Researcher: How does a binder cover greasy side chains when charged ones crowd around them? This site on a bacterial GGDEF domain-containing protein sets leucines and a tryptophan among arginines, lysine and acidic residues.

The target: MEFSNDGIRDSLTGLMAPSLFYESADRLRSWADRKGESLALIAIDAENCDADQLISVARGMTAELRGGDLLTRIGQQKFALLLLGDRSSAGHVIFRLENTIKPRLSFRSIELDQGESIASALNRLNI

The starting 65-residue minibinder: SDREDDKMKFALMLKYGEILADKLAAEGKSARELLEAVRTFKDIADAAADKMTVDEYEAFLKGLV

Structure prediction before any mutation:
Amino acid sequence: MEFSNDGIRDSLTGLMAPSLFYESADRLRSWADRKGESLALIAIDAENCDADQLISVARGMTAELRGGDLLTRIGQQKFALLLLGDRSSAGHVIFRLENTIKPRLSFRSIELDQGESIASALNRLNI
Amino acid sequence: SDREDDKMKFALMLKYGEILADKLAAEGKSARELLEAVRTFKDIADAAADKMTVDEYEAFLKGLV
């Protein structure tokens, strides 16, 4: 299954497309900076997943997220998740996803530095 | 609290922004048109957030989409 979207929605998973994710993430970062809130970015690799598994993974992850959390499929088998929270919050989310999502996924996370752009954070995670 | 209200308002803005995007996509709008409309919506929503309660804000956003 190829990676495809209409600029707003991911055609495979129904998640927000990267363009909408970037717009929303920039607003969340600005809000968090003003309020002194921490952000964490999680890279999720699903390299062993077929199309049906990617759909199921996306649904499963969405069910575990809060309304302010941002999730996108940023590559064919890669997801990006931006959380309102610190490194500990990211660890708790990863633990929950590992224990809830059937296919084994690989997770890497960072806490954004104060004033760090979303582009910089994505680059630190090589996604 | 003010902190929780701010978080709820931000989540509402995201929710209604996606609703707007879905409606415009169903109308056959291009990705460019959708993103521009969503940005405009969110600019209006951001400007209004400090002027009303959470409940008033949700009603306001519903009226925009």

Modeller: It has to bury nonpolar surface without stranding a charge. Every structure and binding outcome here comes from computation, not measurement.

Researcher: Round one is F10Q. In the binder's first helix, F10 rests against target R27, L28 and W31. Is this mutation likely to strengthen binding?

Modeller: No, predicted binding is far weaker. No reliable pose emerges, so I can only infer that a polar amide suits this greasy patch poorly. The start remains the parent sequence, the best so far, on which the next round builds.

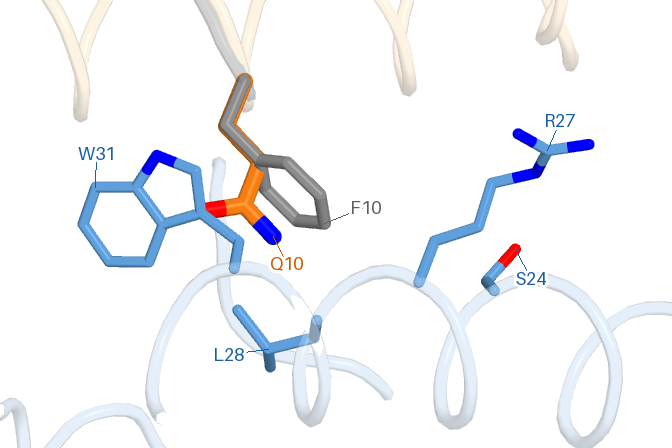
F10Q overlaid on the parent's pose near target S24, R27, L28 and W31, with the old side chain gray, the new one orange and target residues blue. These views use one predicted model apiece and draw its polar contacts as dashes; only those that persist from model to model count as bonds in the text.

Researcher: Next come A25K and K42F. Binder A25 has no steady contact, while K42, in the second helix, hydrogen-bonds to target S24 and touches R27. Does the pair impair binding?

Modeller: No, it greatly improves predicted binding, and both mutations enter the parent sequence. K25 forms a salt bridge with target D6, and F42 lies across target E23, S24 and R27. The ring plausibly buries more of that helix, though this round cannot divide the credit.

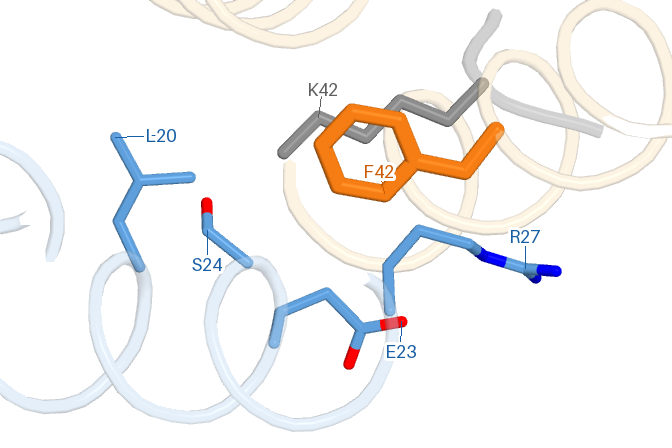
K42F beside target L20, E23, S24 and R27.

Researcher: Binder K25 and R39 now pair with target D6 and E23, respectively. Do K25E and R39V undermine what the parent sequence does well?

Modeller: Yes, severely, in the prediction, and no dependable pose remains. Glutamate may repel target D6, and valine cannot form a salt bridge, but either mutation could be responsible.

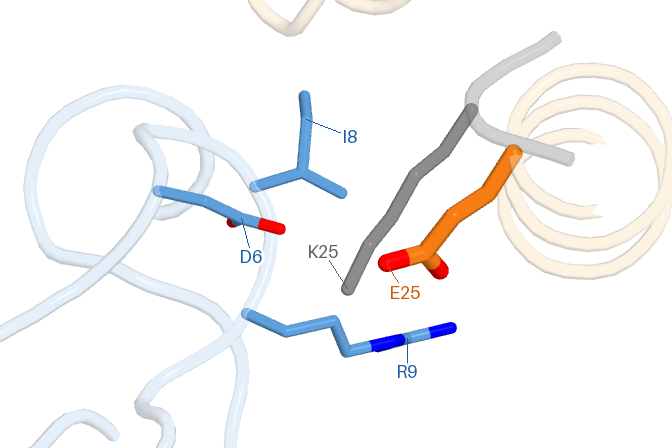
K25E beside target D6, I8 and R9.

Researcher: The binder's own D6 touches target W31 and pairs with K35, while its D46 bridges target R27 and R34. Are D6Q and D46W expected to increase affinity?

Modeller: No, a large decrease is expected. Both new side chains touch target W31, but their predecessors' salt bridges are gone. Added bulk apparently cannot replace that charge pairing.

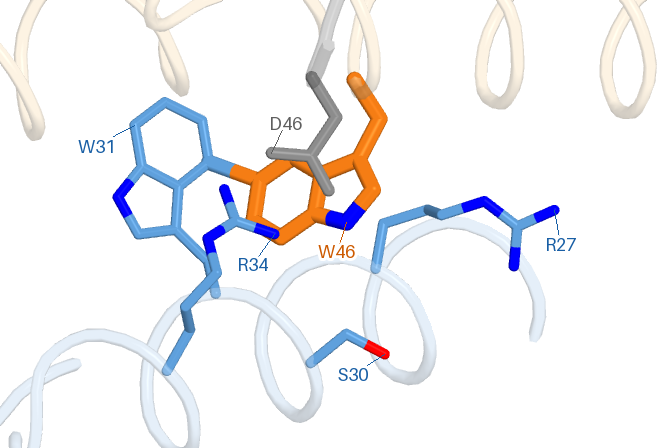
D46W beside target R27, S30, W31 and R34.

Researcher: Binder D22 forms a salt bridge with R9 in a target loop. Does D22G disrupt association?

Modeller: Yes, modelled association is weaker. Glycine makes no lasting contact, and binder E18 no longer rests against R9. The missing charge probably matters, and glycine may also loosen the helix.

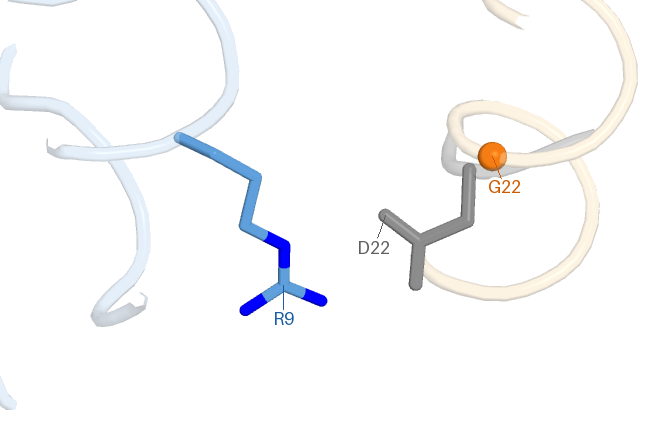
D22G beside target R9.

Researcher: In the second helix, binder V38 leans on target L20. Is V38A likely to strengthen binding?

Modeller: No, it is predicted to weaken it sharply. Alanine falls short of L20, and binder F42 loses touch with target S24. This suggests valine fills a space that helps seat the helix.

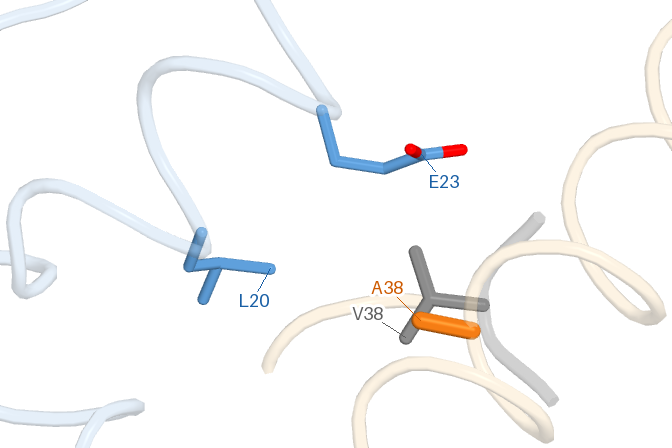
V38A beside target L20 and E23.

Researcher: Binder K25 pairs with target D6, and binder L35 nestles among target I8, S19 and L20. Do K25W and L35V impair binding?

Modeller: Yes, predicted binding is badly impaired. W25 lies against target G7 and I8, with no salt bridge, while V35 touches target S19 and E23. Retreat from the nonpolar residues at position 35 may contribute, but the effects are entangled here.

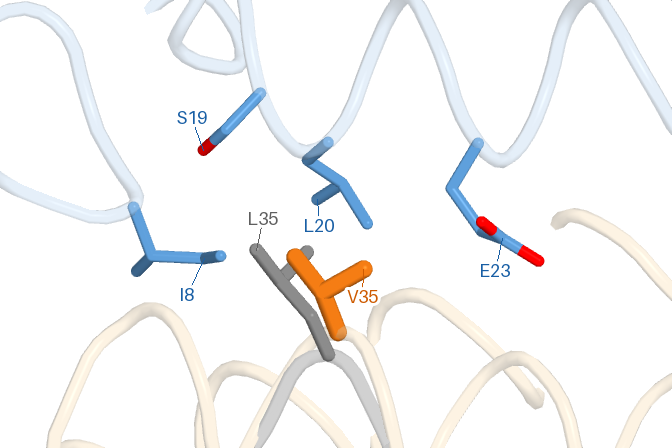
L35V beside target I8, S19, L20 and E23.

Researcher: Binder R3 pairs with target E37, and binder D6 with target K35. Do R3H and D6Q undermine the parent sequence?

Modeller: Yes, computed binding declines. H3 hydrogen-bonds to E37, and Q6 still touches target W31 and K35. Trading salt bridges for neutral contacts is a plausible cause, though neither mutation is isolated.

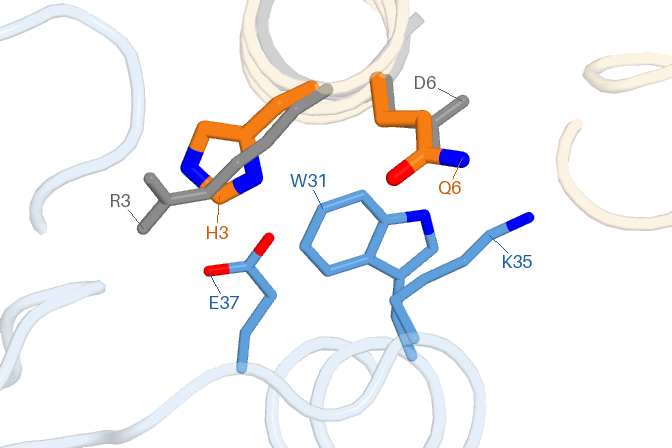
D6Q and R3H beside target W31, K35 and E37.

Researcher: Now L35V comes alone, replacing the leucine that meets target I8, S19 and L20. Is affinity expected to increase?

Modeller: No, a decrease is expected. Valine touches only target E23, so leucine's reach seems necessary for the nonpolar patch. The loss is smaller than with K25W alongside, implying that the tryptophan adds harm in that pair.

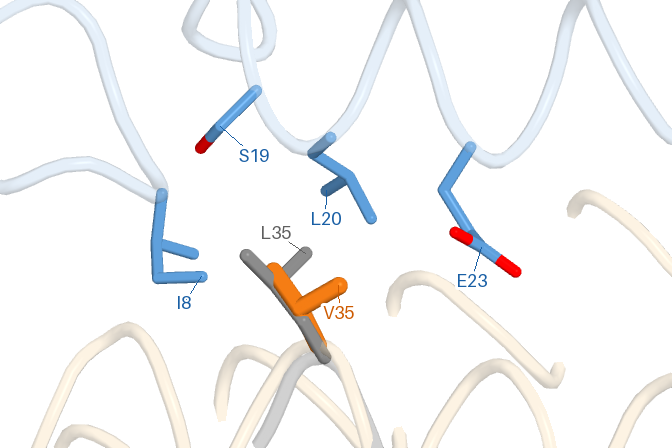
L35V beside target I8, S19, L20 and E23.

Researcher: Binder M13, in the first helix, lies along target R27. Does M13D disrupt association?

Modeller: Yes, heavily, in the model. D13 gains a salt bridge with R27, yet binder F10 loses contact with target W31. Stripping water from a carboxylate so near nonpolar residues may cost more than the pairing repays.

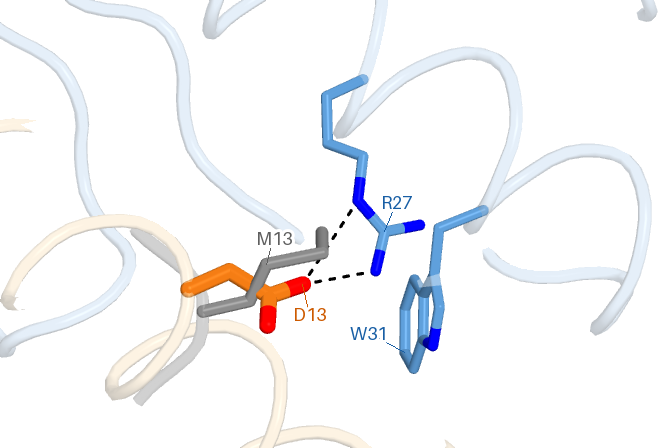
M13D beside target R27 and W31.

Researcher: Binder A49, in the second helix, has no consistent target contact. Is A49I likely to strengthen binding?

Modeller: Yes, stronger binding is predicted, and I49 joins the parent sequence. It only grazes target W31 and R34, so the contacts do not really explain the gain.

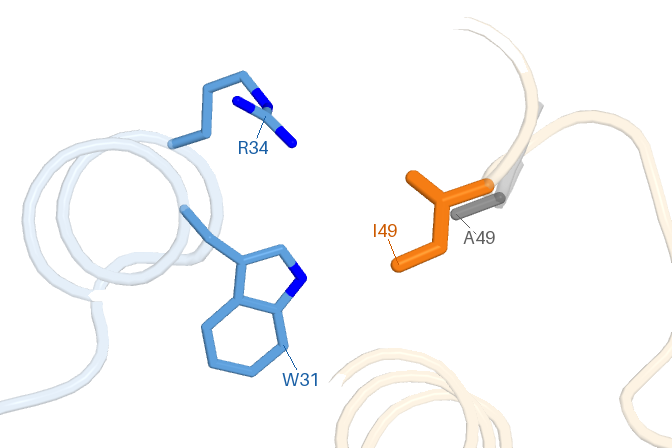
A49I beside target W31 and R34.

Researcher: Binder K7 touches target L84, and binder F42 covers target E23, S24 and R27. Do K7I and F42N impair binding?

Modeller: Yes, predicted binding falls steeply. I7 reaches target W31, R66 and L84, and N42 hydrogen-bonds to E23 while touching R27. However, binder L35 and V38 both leave target L20. Removing the ring may unseat the second helix, though K7I could share the blame.

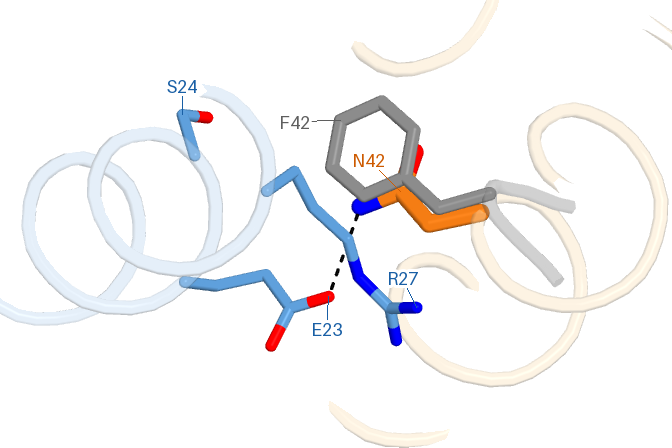
F42N beside target E23, S24 and R27.

Researcher: F42Y adds a hydroxyl to that same ring over target E23, S24 and R27. Does it undermine the parent sequence?

Modeller: No, it keeps pace in the prediction, and F42 stays. Tyrosine rests on S24 and R27 and hydrogen-bonds to S24. The shared ring seems to be what counts.

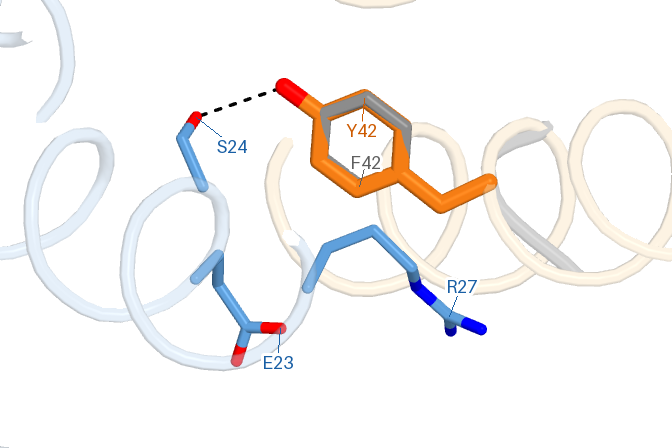
F42Y beside target E23, S24 and R27.

Researcher: Binder R3 has its salt bridge to target E37. Is R3W expected to increase affinity?

Modeller: No, little change is expected, so R3 remains. Tryptophan spreads over target W31, K35, E37 and L84, and the broader contact perhaps offsets the lost charge pair.

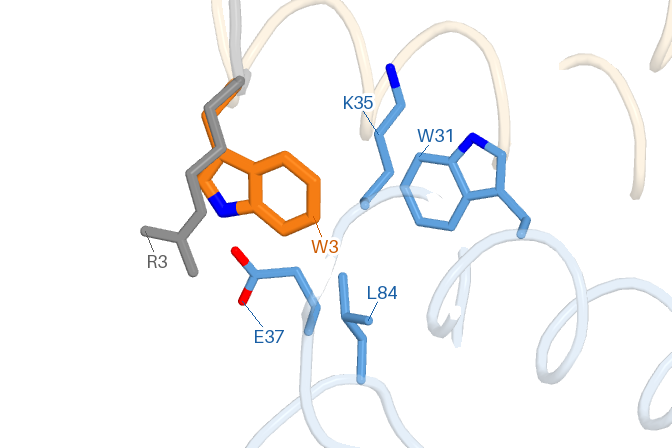
R3W beside target W31, K35, E37 and L84.

Researcher: Binder D46 bridges target R27 and R34. Does D46N disrupt association?

Modeller: Yes, modelled association is far weaker. Asparagine manages only a hydrogen bond to R34. Since the side chain is nearly the same size, the negative charge is probably what this position needs.

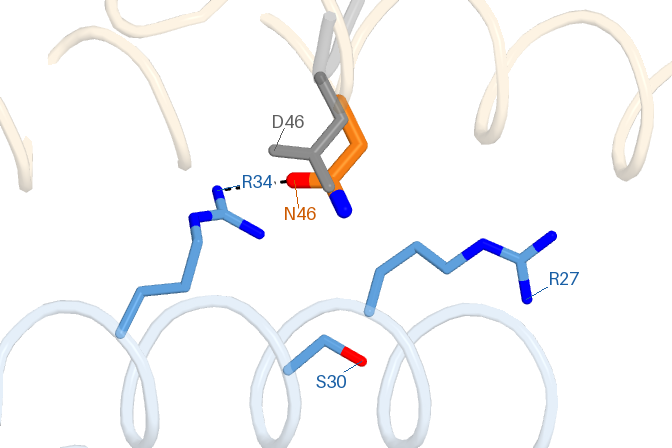
D46N beside target R27, S30 and R34.

Researcher: F42E puts an acid where the binder's ring meets target E23, S24 and R27. Is it likely to strengthen binding?

Modeller: No, predicted binding is much weaker. E42 pairs with R27 but sits close to the negative E23, and binder V38 loses target L20. Repulsion and the missing ring likely outweigh the salt bridge.

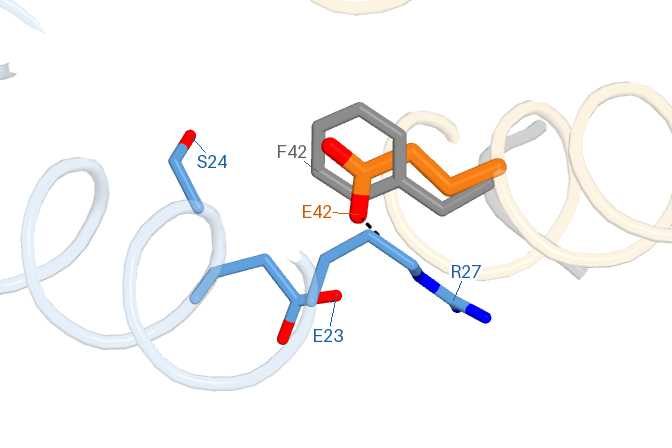
F42E beside target E23, S24 and R27.

Researcher: Binder D43 also pairs with target R27. Does D43E impair binding?

Modeller: No, computed binding is left intact, and the parent sequence keeps D43. The longer glutamate only brushes R27, while binder D50 gains a salt bridge with target R34. That may compensate, or the pairing at 43 may matter little.

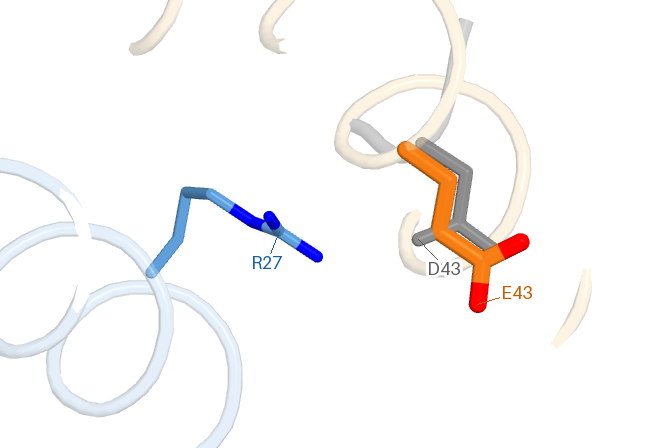
D43E beside target R27.

Researcher: Binder K25 touches and pairs with target D6. Does K25N undermine the parent sequence?

Modeller: No, predicted binding holds level, and K25 stays. Asparagine touches target I8 instead, and binder A21 meets target L20. The salt bridge looks dispensable, which hints that K42F supplies much of the gain in round two.

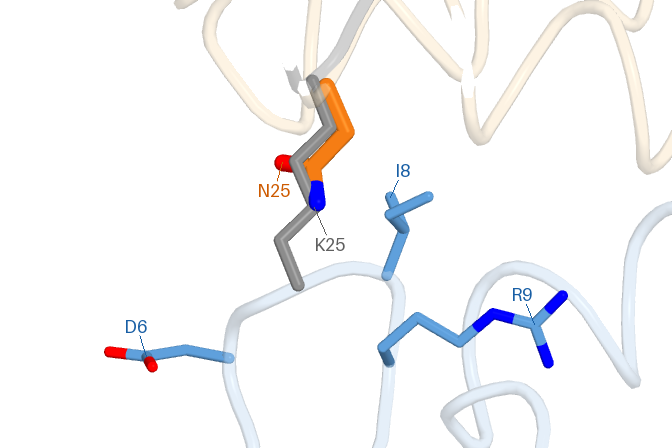
K25N beside target D6, I8 and R9.

Researcher: Binder F10 sits against target R27, L28 and W31. Is F10V expected to increase affinity?

Modeller: Yes, an increase is expected, and V10 is carried forward. Valine keeps L28 and W31, while binder L14 gains contact with target S24 and L28. Unlike glutamine, it keeps the patch nonpolar, and its smaller size may let the neighbouring leucine settle in.

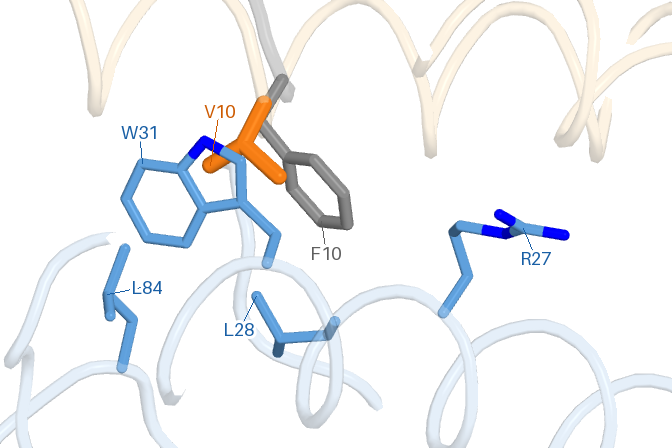
F10V beside target R27, L28, W31 and L84.

Researcher: Which design ranks highest overall?

Modeller: The one carrying F10V, A25K, K42F and A49I. It is predicted to bind far better than the start, with a confidently modelled interface.

Its sequence: SDREDDKMKVALMLKYGEILADKLKAEGKSARELLEAVRTFFDIADAAIDKMTVDEYEAFLKGLV

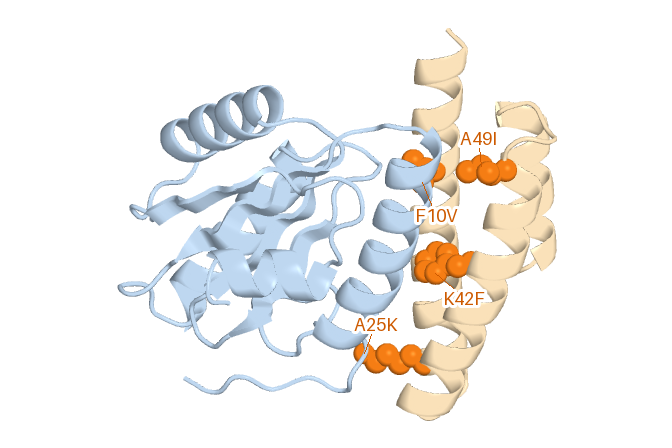
The whole final complex, with the target pale blue, the binder pale orange and side chains that differ from the start as orange spheres.

Researcher: So what does this target want from a binder?

Modeller: The predictions favor well-fitted nonpolar side chains bordered by acids. On the binder's first helix, that means valine at 10 against target L28 and W31, ahead of phenylalanine and far ahead of glutamine, with binder M13 and L14 alongside. On the second, they favor leucine at 35 and valine at 38 near target L20, and phenylalanine or tyrosine at 42 over target S24 and R27. Isoleucine at 49 helps for unclear reasons.

Among the charges, they most clearly favor binder D46 facing target R27 and R34, followed by binder D22 facing target R9. Binder positions 3, 25 and 43 tolerate at least some substitutions. The predictions argue against shortening 35 or 38, neutralizing 46, or placing an acid at 13 or 42, even though it can form a salt bridge with target R27 from either position.